The target is a CinA C-terminal domain-containing protein from Pseudomonadota.

Target sequence: MTDVELMQLSTEVGQHLLRLRATVTTVESCTGGWIAKVLTDIPGSSQWFERGFVTYSNEAKEELVGVTAASLDRFGAVSEQVVREMAEGARRLADANFALSISGIAGPDGGTAEKPVGTVWFGFAAVGRPTLTRQQVFSGDRETVRRQATAWALLTLRDHFLEN

Starting nanobody binder, numbered sequentially along its chain: QVQLQESGGGLVQPGGSLRLSCAASGFTLSLSPMNWVRQAPGEGREWVSSIFWFIGSTYYADSVKGRFTIARDNVKNTLYLLMDSLKSDDTAVYYCARGFVDSGPENIEYKSWGQGTQVTVSS

In silico complex, binder last:
């Protein structure tokens, strides 16, 4: 996905959030703040995006958004349970309608047979709804994996929560 | 408002070719999985082909593999189905359908549909 396409996507997301009078927060690991950057590229985005979190370590996930040590020990940072806890924690702390969480293995190193390079878990917390979680395995280099994860998170929020 | 409008259907002889088009408005077509689905008279809807948004991977039902080609034009925001070596069994209404980004090729769910375009293959 190109930077122009990300800009188009962010515009769509912002328009939906305005229409819903809703706010979104982010808690990012492997994307390093890229989702927050794309959201804030839109003039007026402070109306739907006040804050995001970058939790680039397990300790940061615990301290900033309340991920449990037990979940990190049992499932690892790149897991359904950890992204659920990240999203729910970030949504609560930011007092937002929606929260996006992302944790993954962008590469070139860090993969295993069970979680190969390109594995990314996503969490989507929303007021009054069960937290949605999803896994993807992206191909390409580190920049491509992070770009794809950024796009995919926003597309999934759009498709499941913002359109209607 | 999301809209999908198919065109390019018609009457064609067996062995002939057609190109179907689906003009998309209200969303960026390359940002969704896009599908062709057909419905023959008196039958249920049958998945024909998909193109995935991110890597542009294409998938085909066995009945059309090697004969049909799905493509998209991101500038025109238009989906295509190139149909070659048409058979009478290909007679159907063909629908353009938008999928959820998190749907896989094994379990495609559809968010929106076009009105359909009739393809009739007869001698």
């Amino acid at each position: 996905m190109t930077d122009v396409e990300l800009m188009q996507l962010s515009t769509e997301v912002g328009q939906h959030l305005l229409r819903l009078r809703a706010t979104v927060t982010t808690v990012e690991s492997c994307t390093g703040g890229w989702i927050a950057k794309v959201l804030t590229d839109i003039p007026g985005s402070s109306q739907w995006f006040e804050r995001g979190f970058v939790t680039y370590s397990n300790e940061a996930k615990e301290e900033l958004v309340g991920v449990t040590a037990a979940s990190l020990d049992r499932f690892g940072a790149v897991s359904e349970q950890v992204v659920r806890e990240m999203a729910e924690g970030a949504r609560r702390l930011a007092d937002a309608n929606f929260a996006l969480s992302i944790s993954g293995i962008a590469g070139p190193d860090g993969g295993t047979a069970e979680k190969p390079v390109g594995t990314v878990w996503f969490g989507f917390a929303a007021v009054g709804r069960p937290t949605l979680t999803r896994q993807q395995v992206f191909s390409g280099d580190r920049e491509t994996v992070r770009r794809q994860a950024t796009a995919w998170a926003l597309l999934t929020l759009r498709d499941h929560f913002l359109e209607n | 408002q999301v809209q999908l409008q198919e065109s390019g259907g018609g009457l064609v002889q067996p062995g002939g070719s057609l190109r179907l088009s689906c003009a998309a408005s209200g969303f960026t077509l390359s940002l969704s999985p896009m599908n062709w689905v057909r419905q023959a008279p008196g039958e249920g809807r049958e998945w024909v082909s998909s193109i995935f948004w991110f890597i542009g991977s294409t998938y085909y039902a066995d009945s059309v593999k090697g004969r049909f080609t799905i493509a998209r034009d991101n500038v025109k925001n238009t989906l295509y189905l190139l149909m070659d070596s048409l058979k009478s069994d290909d007679t159907a209404v063909y629908y353009c359908a938008r999928g959820f980004v998190d749907s896989g090729p094994e379990n495609i769910e559809y968010k929106s549909w076009g009105q359909g375009t009739q393809v009739t293959v007869s001698s």

All structures here are modelled, and all effects on binding are computed estimates, untested by experiment.

Q: Round 1. Is the effect of the binder substitution Gly99Ser on predicted affinity positive, negative or null?

A: Positive. This CDR3 position only grazes the target's Asp159, before and after, so the contacts do not explain the gain. Serine is less flexible than glycine and may steady the loop. The variant becomes the reference, the best design so far, which the next round builds on and is compared with.

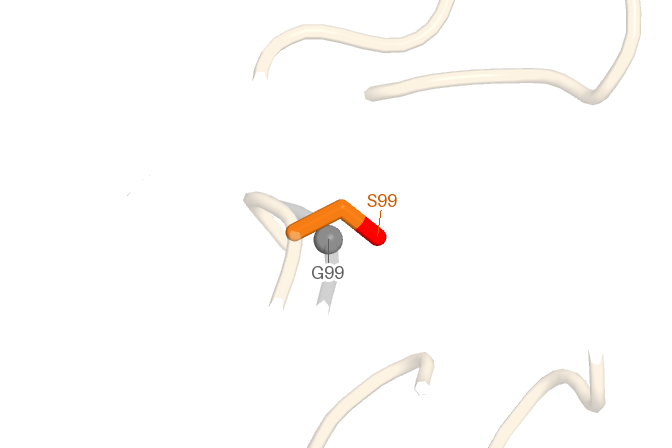
Gly99Ser, with the old side chain in gray and the new in orange; target residues, blue in close-ups, are too distant to appear here. Dashes in these pictures mark polar contacts in a single prediction; the text follows the consensus of the predictions, so the two can differ.

Q: Round 2. Leu31Ile: good idea or bad idea for binding?

A: Bad idea; predicted binding drops, and the reference stays. In CDR1, Leu31 rests against the target's Gln8 and Leu9 and makes a backbone hydrogen bond to its Arg158. Isoleucine keeps Leu9 and reaches the target's Glu5 and Leu155, but loses Gln8 and the hydrogen bond. Its branch, nearer the backbone, may seat the loop differently.

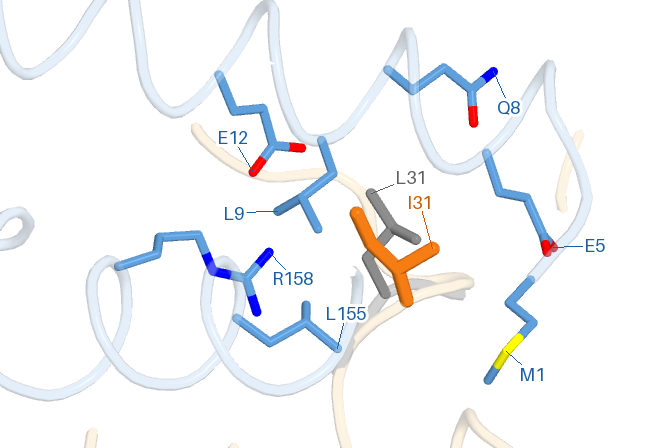
Leu31Ile among target residues including Glu5, Gln8, Leu9, Leu155 and Arg158.

Q: Round 3. Does Phe54Asp with Gly104Thr weaken or strengthen the binder's association with the target?

A: It strengthens the modelled association, and both substitutions are carried forward. In CDR2, Phe54 lies against the target's Gln148, which the smaller, charged aspartate only brushes. Position 104, in CDR3, has no lasting target contact in either form. The contacts offer no clear explanation, and neither substitution can be credited alone.

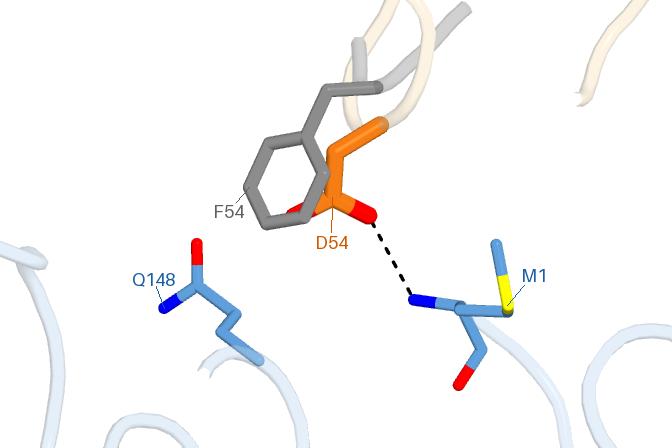
Phe54Asp beside the target's Met1 and Gln148.

Q: Round 4. Does Leu31Ile, made in this new reference, enhance affinity?

A: No, predicted affinity is diminished, so leucine stays. Isoleucine retains the target's Met1 and Leu9 and adds Glu5, but the backbone hydrogen bond to Arg158 disappears again. Elsewhere, binder Lys111 settles against target Glu163, while binder Val101 loses its packing with target Asp159. Even an exchange between isomers can alter contacts in another loop.

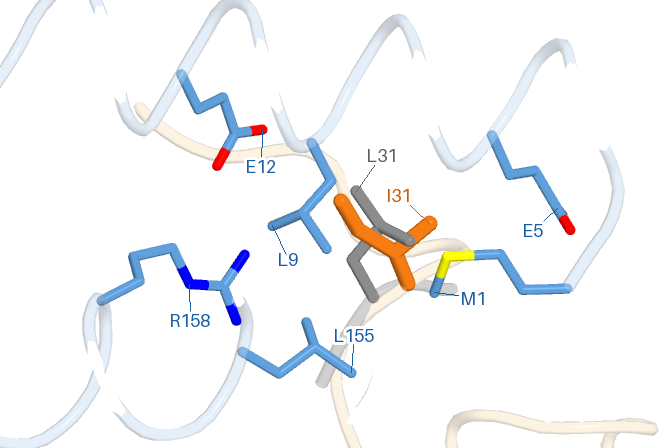
Leu31Ile with target residues including Met1, Glu5, Leu9 and Arg158.

Q: Round 5. Is the joint effect of Asp54Arg and Asp102Glu on affinity positive, negative or null?

A: Negative, by prediction, and neither is kept. Arg54 gains a hydrogen bond to the target's Gln148, but its binder neighbour Trp53 loses contact with target Trp152. In CDR3, Glu102 preserves aspartate's salt bridge to target Arg134 and hydrogen bond to target His160, yet the longer side chain brings its charge near the target's Asp159. That repulsion may contribute, although Asp159 also gains a salt bridge from binder Arg98 and the two substitutions cannot be separated.

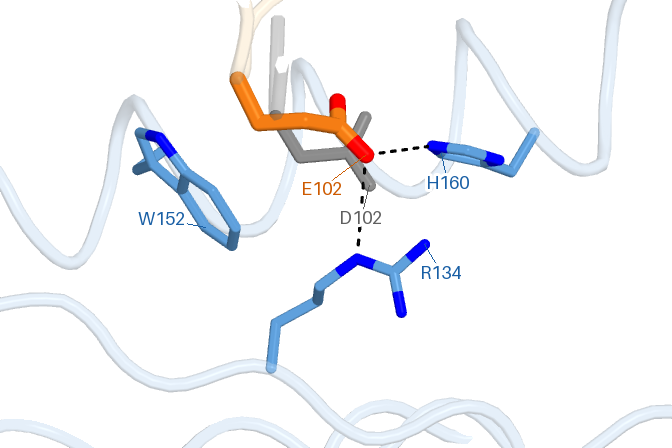
Asp102Glu with the target's Arg134, Trp152 and His160.

Q: Round 6. Leu29Ile plus Leu31Ile: good idea or bad idea?

A: Bad idea; computed binding falls, and both leucines stay. Position 29, in CDR1, makes no persistent target contact either way. Ile31 once more gains the target's Glu5 and gives up the backbone hydrogen bond to its Arg158. Since Leu31Ile alone sets this reference back, it may account for the result.

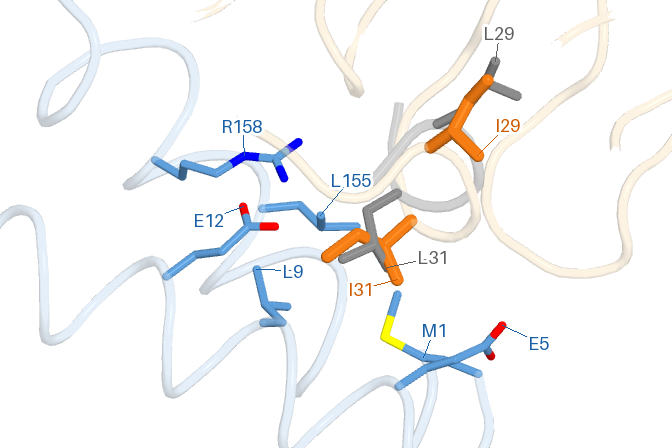
Leu29Ile and Leu31Ile, with target residues including Met1, Glu5, Leu9 and Arg158.

Q: Round 7. Does Lys111His weaken or strengthen the association?

A: It is predicted to weaken it, and is set aside. In CDR3, Lys111 lies along the target's Asp159, hydrogen bonds to that residue's backbone and forms a salt bridge with target Glu163. Histidine, shorter and mostly uncharged, touches and hydrogen bonds to Glu163 alone. Losing the reach to Asp159 may matter, even though binder Arg98 gains a salt bridge there.

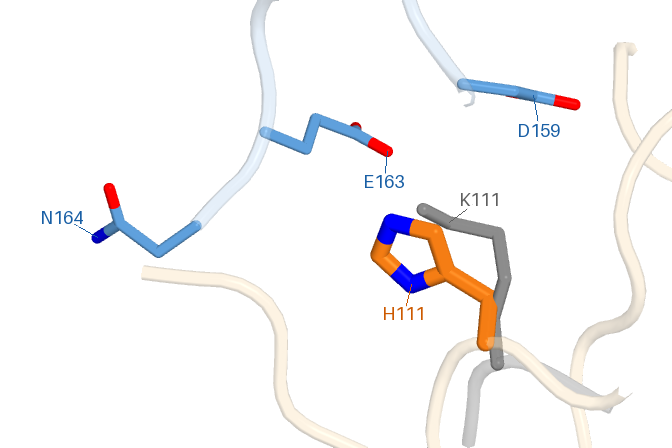
Lys111His near the target's Asp159, Glu163 and Asn164.

Q: Round 8. Does the Asp102Ser variant show enhanced affinity over the reference?

A: No, predicted affinity is greatly diminished, and aspartate stays. Asp102 forms a salt bridge with the target's Arg134, sits against its Trp152 and hydrogen bonds to its His160. The short, neutral serine merely skims the two rings. Contacts gained by the binder's Arg98, Val101 and Lys111 do not compensate, which suggests that the carboxylate is an important anchor.

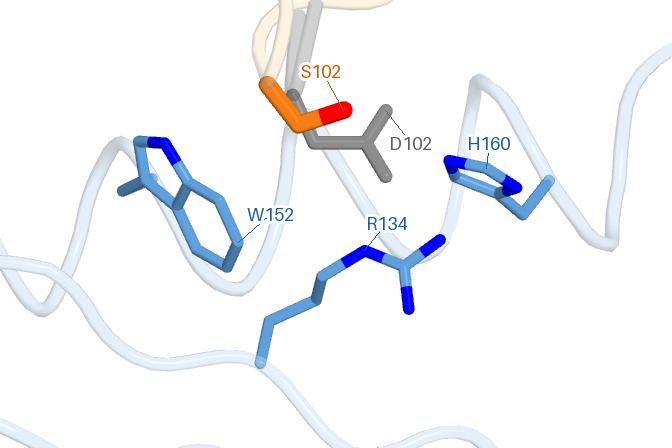
Asp102Ser with the target's Arg134, Trp152 and His160.

Q: Round 9. Is the effect of Asp54Leu on affinity positive, negative or null?

A: About null in the model, so Asp54 remains. Leucine, like aspartate, makes only glancing contact with the target's Gln148. When charged and hydrophobic side chains fare alike, the position probably contributes little directly.

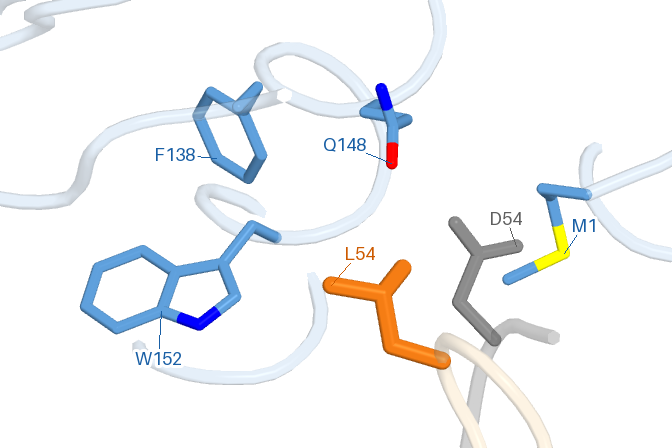
Asp54Leu with the target's Met1, Phe138, Gln148 and Trp152.

Q: Round 10. Leu29Phe with Pro33Asn: good idea or bad idea for binding?

A: Good idea; predicted affinity rises sharply, and this variant becomes the reference. Neither CDR1 position holds a steady target contact before or after, but their neighbours change. Binder Ser30 gains a hydrogen bond to target Glu5, and binder Leu31 now nestles against target Glu5 and Leu155. Meanwhile, the binder's Leu31 and Ser32 lose their hydrogen bonds to target Arg158, and its Val101 loses packing with target Asp159. A bulkier residue and the removal of proline's backbone constraint may reshape the loop, though the share of each is unknown.

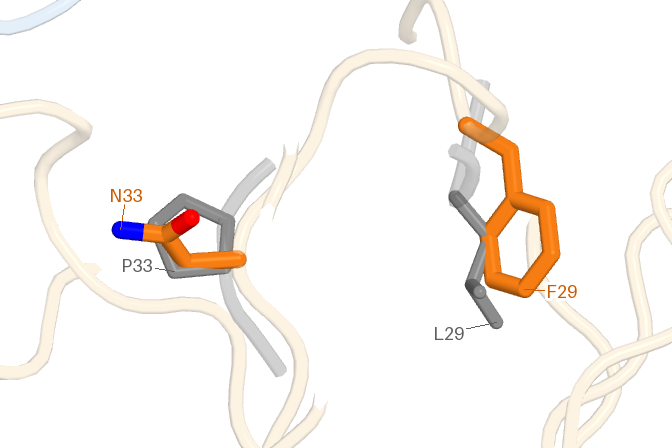
Leu29Phe and Pro33Asn, with no target residue near enough to draw.

Q: Round 11. Do Arg98Asp and Phe100His together weaken or strengthen the association?

A: They weaken the predicted association, and both are dropped. In CDR3, Arg98 sits near the like charge of target Arg158 but forms salt bridges with target Asp159 and Glu163. Aspartate engages none of them. His100 keeps phenylalanine's contacts with the target's Asp159 and His160 and adds a hydrogen bond to the Asp159 backbone, while binder Lys111 trades its own such bond for a salt bridge. Reversing a charge beside two acidic residues is a plausible cause, but is not tested alone.

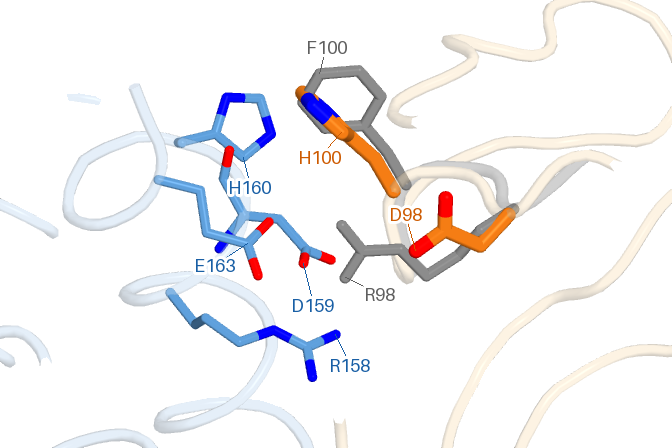
Arg98Asp and Phe100His with the target's Arg158, Asp159, His160 and Glu163.

Q: Round 12. Does Leu31Ile with Lys111Leu show enhanced affinity over the reference?

A: No, predicted affinity is comparable, and the reference is unchanged. Ile31 keeps the target's Glu5 and Leu9 but loses Met1 and Leu155. Leu111 still lies against target Asp159, without lysine's hydrogen bond or its salt bridge to target Glu163. Two gains may offset this: binder Ser32 hydrogen bonds to target Arg158, and binder Asp102 fits against target Arg134. In this combination, at least, the lysine's charge appears dispensable.

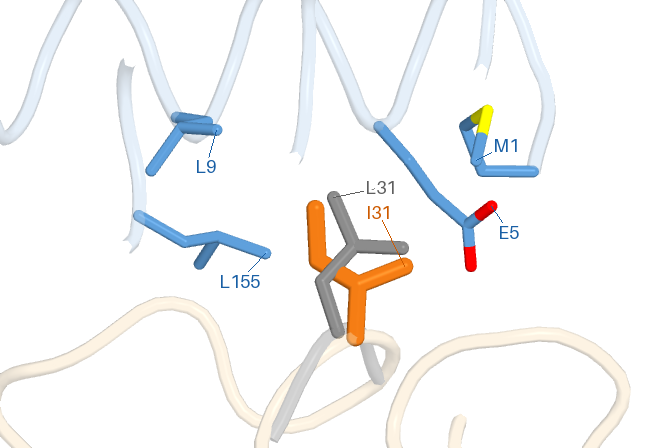
Leu31Ile with the target's Met1, Glu5, Leu9 and Leu155.

Q: Round 13. Is the effect of Leu31Trp with Trp53Val on affinity positive, negative or null?

A: Strongly negative in the prediction, and neither is retained. In CDR2, Trp53 spreads across the target's Met1, Phe138, Gln148, Trp152 and Leu155, whereas the small valine holds none of them. Trp31 gains target Gln8 and a backbone hydrogen bond to target Arg158 but loses Leu9. The binder also loses Thr28's backbone hydrogen bond to target Glu12 and Ser30's bond to target Glu5. Uncovering a largely hydrophobic patch and crowding CDR1 could both contribute.

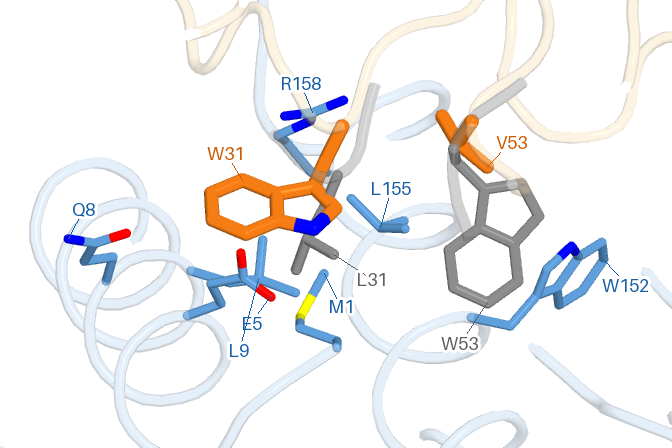
Leu31Trp and Trp53Val with target residues including Met1, Gln8, Trp152 and Leu155.

Q: Round 14. Gly26Tyr plus Thr28Met: good idea or bad idea?

A: Bad idea; modelled binding drops steeply, and the reference stands. In CDR1, Thr28 touches the target's Leu9 and hydrogen bonds to its Glu12 through both backbone and side chain. Methionine, lacking a hydroxyl, simply leans on Glu12, and Tyr26 loses glycine's faint contact with that residue. Binder Ser30 also loses its bond to target Glu5, and binder Leu31 leaves target Glu5 and Leu155. The pair seems to undo the loop's fit along this helix.

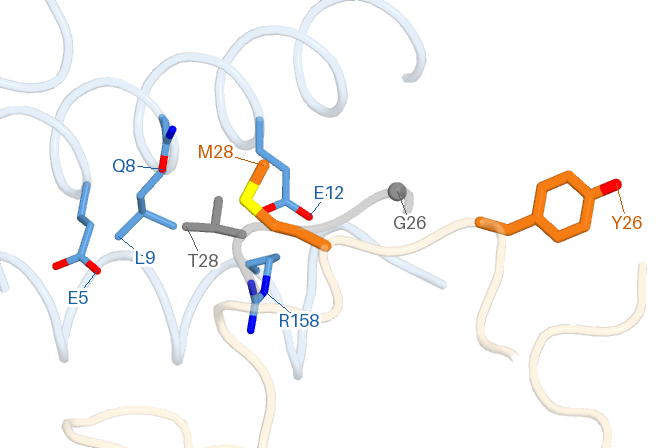
Gly26Tyr and Thr28Met with the target's Glu5, Gln8, Leu9, Glu12 and Arg158.

Q: Round 15. Does Phe27Tyr weaken or strengthen the association?

A: It greatly weakens the computed association, so phenylalanine stays. Both rings at this CDR1 position only graze the target's Glu12 and Arg158, and tyrosine also brushes its Glu163. Binder Leu31 regains the backbone hydrogen bond to Arg158. These small changes do not explain why an added hydroxyl costs so much.

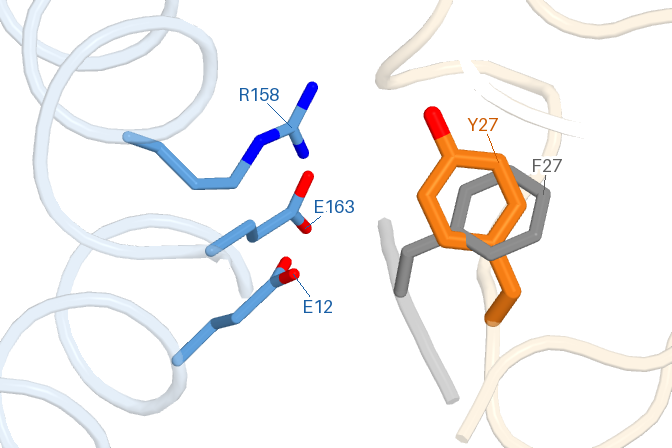
Phe27Tyr near the target's Glu12, Arg158 and Glu163.

Q: Round 16. Does the Val101Gly variant show enhanced affinity over the reference?

A: No, expected affinity is much diminished, and valine is kept. In CDR3, Val101 fits against the target's Trp152, Leu155 and Thr156. Glycine preserves the backbone hydrogen bond to target Asp159 but has no side chain to cover that surface. Binder Leu31 also loses target Leu155, and binder Trp53 loses target Gln148. Lost hydrophobic packing, perhaps with a looser loop, is the likely cause.

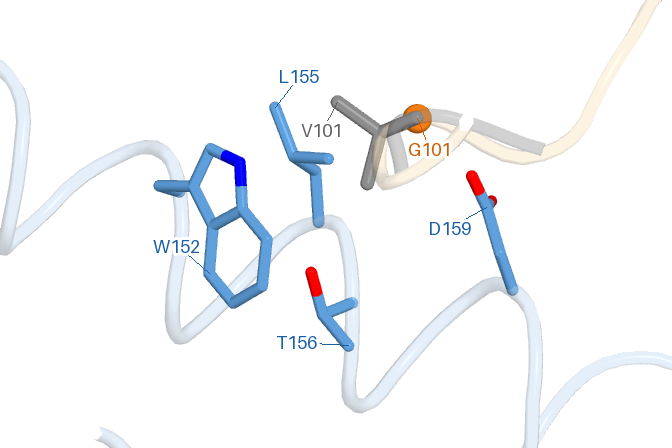
Val101Gly with the target's Trp152, Leu155, Thr156 and Asp159.

Q: Round 17. Is the effect of Thr28Arg with Ser30Arg on affinity positive, negative or null?

A: Negative by a wide predicted margin, and both are discarded. Arg30 replaces serine's hydrogen bond to the target's Glu5 with a salt bridge. Arg28 touches target Gln8 and Glu12 but loses threonine's hydrogen bonds and its contact with target Leu9. Binder Leu31 also comes away from target Glu5 and Leu155. Although the charges complement this acidic helix, small polar side chains appear to fit it better.

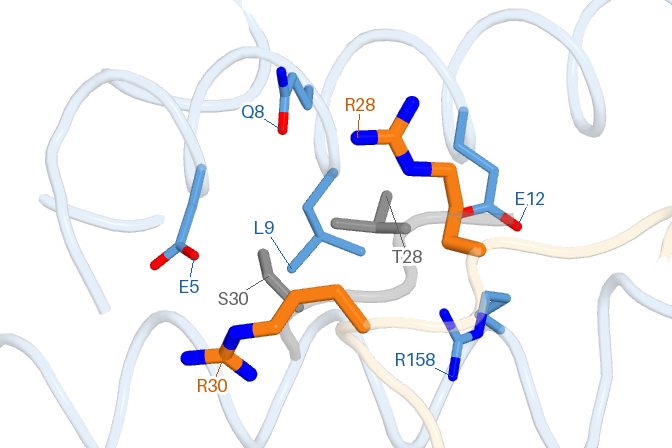
Thr28Arg and Ser30Arg with the target's Glu5, Gln8, Leu9, Glu12 and Arg158.

Q: Round 18. Asp54Thr: good idea or bad idea for binding?

A: Neither, really. Predicted binding holds about steady, and aspartate remains. In this reference Asp54 rests against the target's Gln148. Threonine touches it more lightly, while binder Asp102 gains packing with target Arg134. Position 54 again looks tolerant.

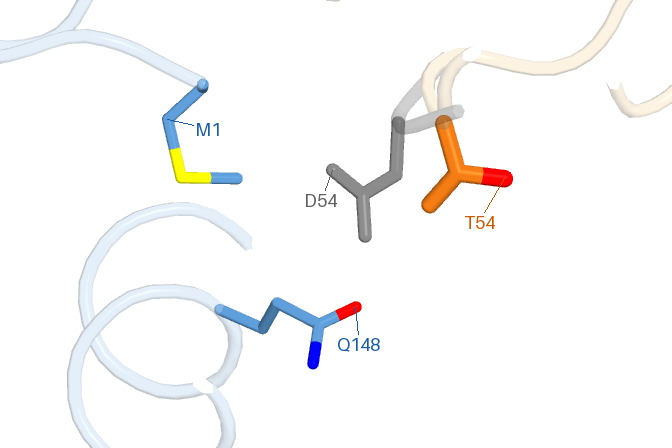
Asp54Thr beside the target's Met1 and Gln148.

The best design overall comes from round 10. It carries Leu29Phe, Pro33Asn, Phe54Asp, Gly99Ser and Gly104Thr, has a confidently modelled interface, and is predicted to bind far better than the starting nanobody.

Final sequence: QVQLQESGGGLVQPGGSLRLSCAASGFTFSLSNMNWVRQAPGEGREWVSSIFWDIGSTYYADSVKGRFTIARDNVKNTLYLLMDSLKSDDTAVYYCARSFVDSTPENIEYKSWGQGTQVTVSS

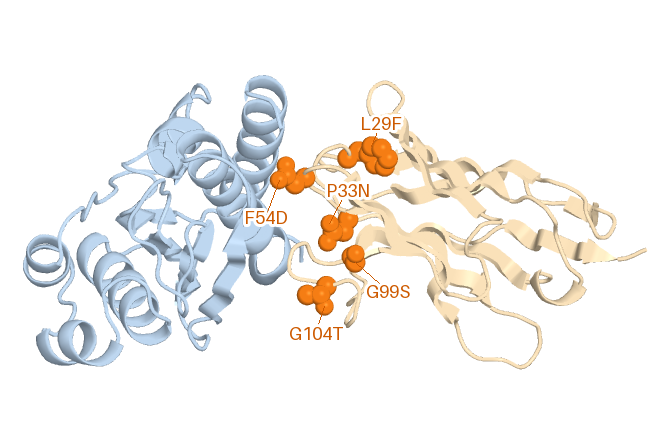
The final complex, with the target in pale blue, the binder in pale orange and side chains that differ from the start as orange spheres.

For this target, the predictions favor a binder with a hydrophobic centre: Leu31, Trp53 and Val101 together cover the target's Met1, Leu9, Phe138, Trp152 and Leu155. Around it, they favor closely fitted polar groups. The small hydroxyl-bearing Thr28 and Ser30 of the binder meet target Glu12 and Glu5, and its short, acidic Asp102 meets target Arg134 and His160. The binder's aromatic Phe100 lies over target Asp159 and His160, while its basic Arg98 and Lys111 face target Asp159 and Glu163, although leucine at 111 is tolerated in one combination.

The predictions also favor binder residues with little direct contact: Phe27, Ser99, and Phe29 paired with Asn33. Position 54 accepts aspartate, leucine or threonine about equally. They disfavor cutting back the side chain at 101 or 102, tyrosine at 27, histidine at 111 and, in most settings, isoleucine at 31. On the less direct evidence of paired substitutions, they also argue against long side chains at 28 and 30, a small one at 53 and an acidic one at 98.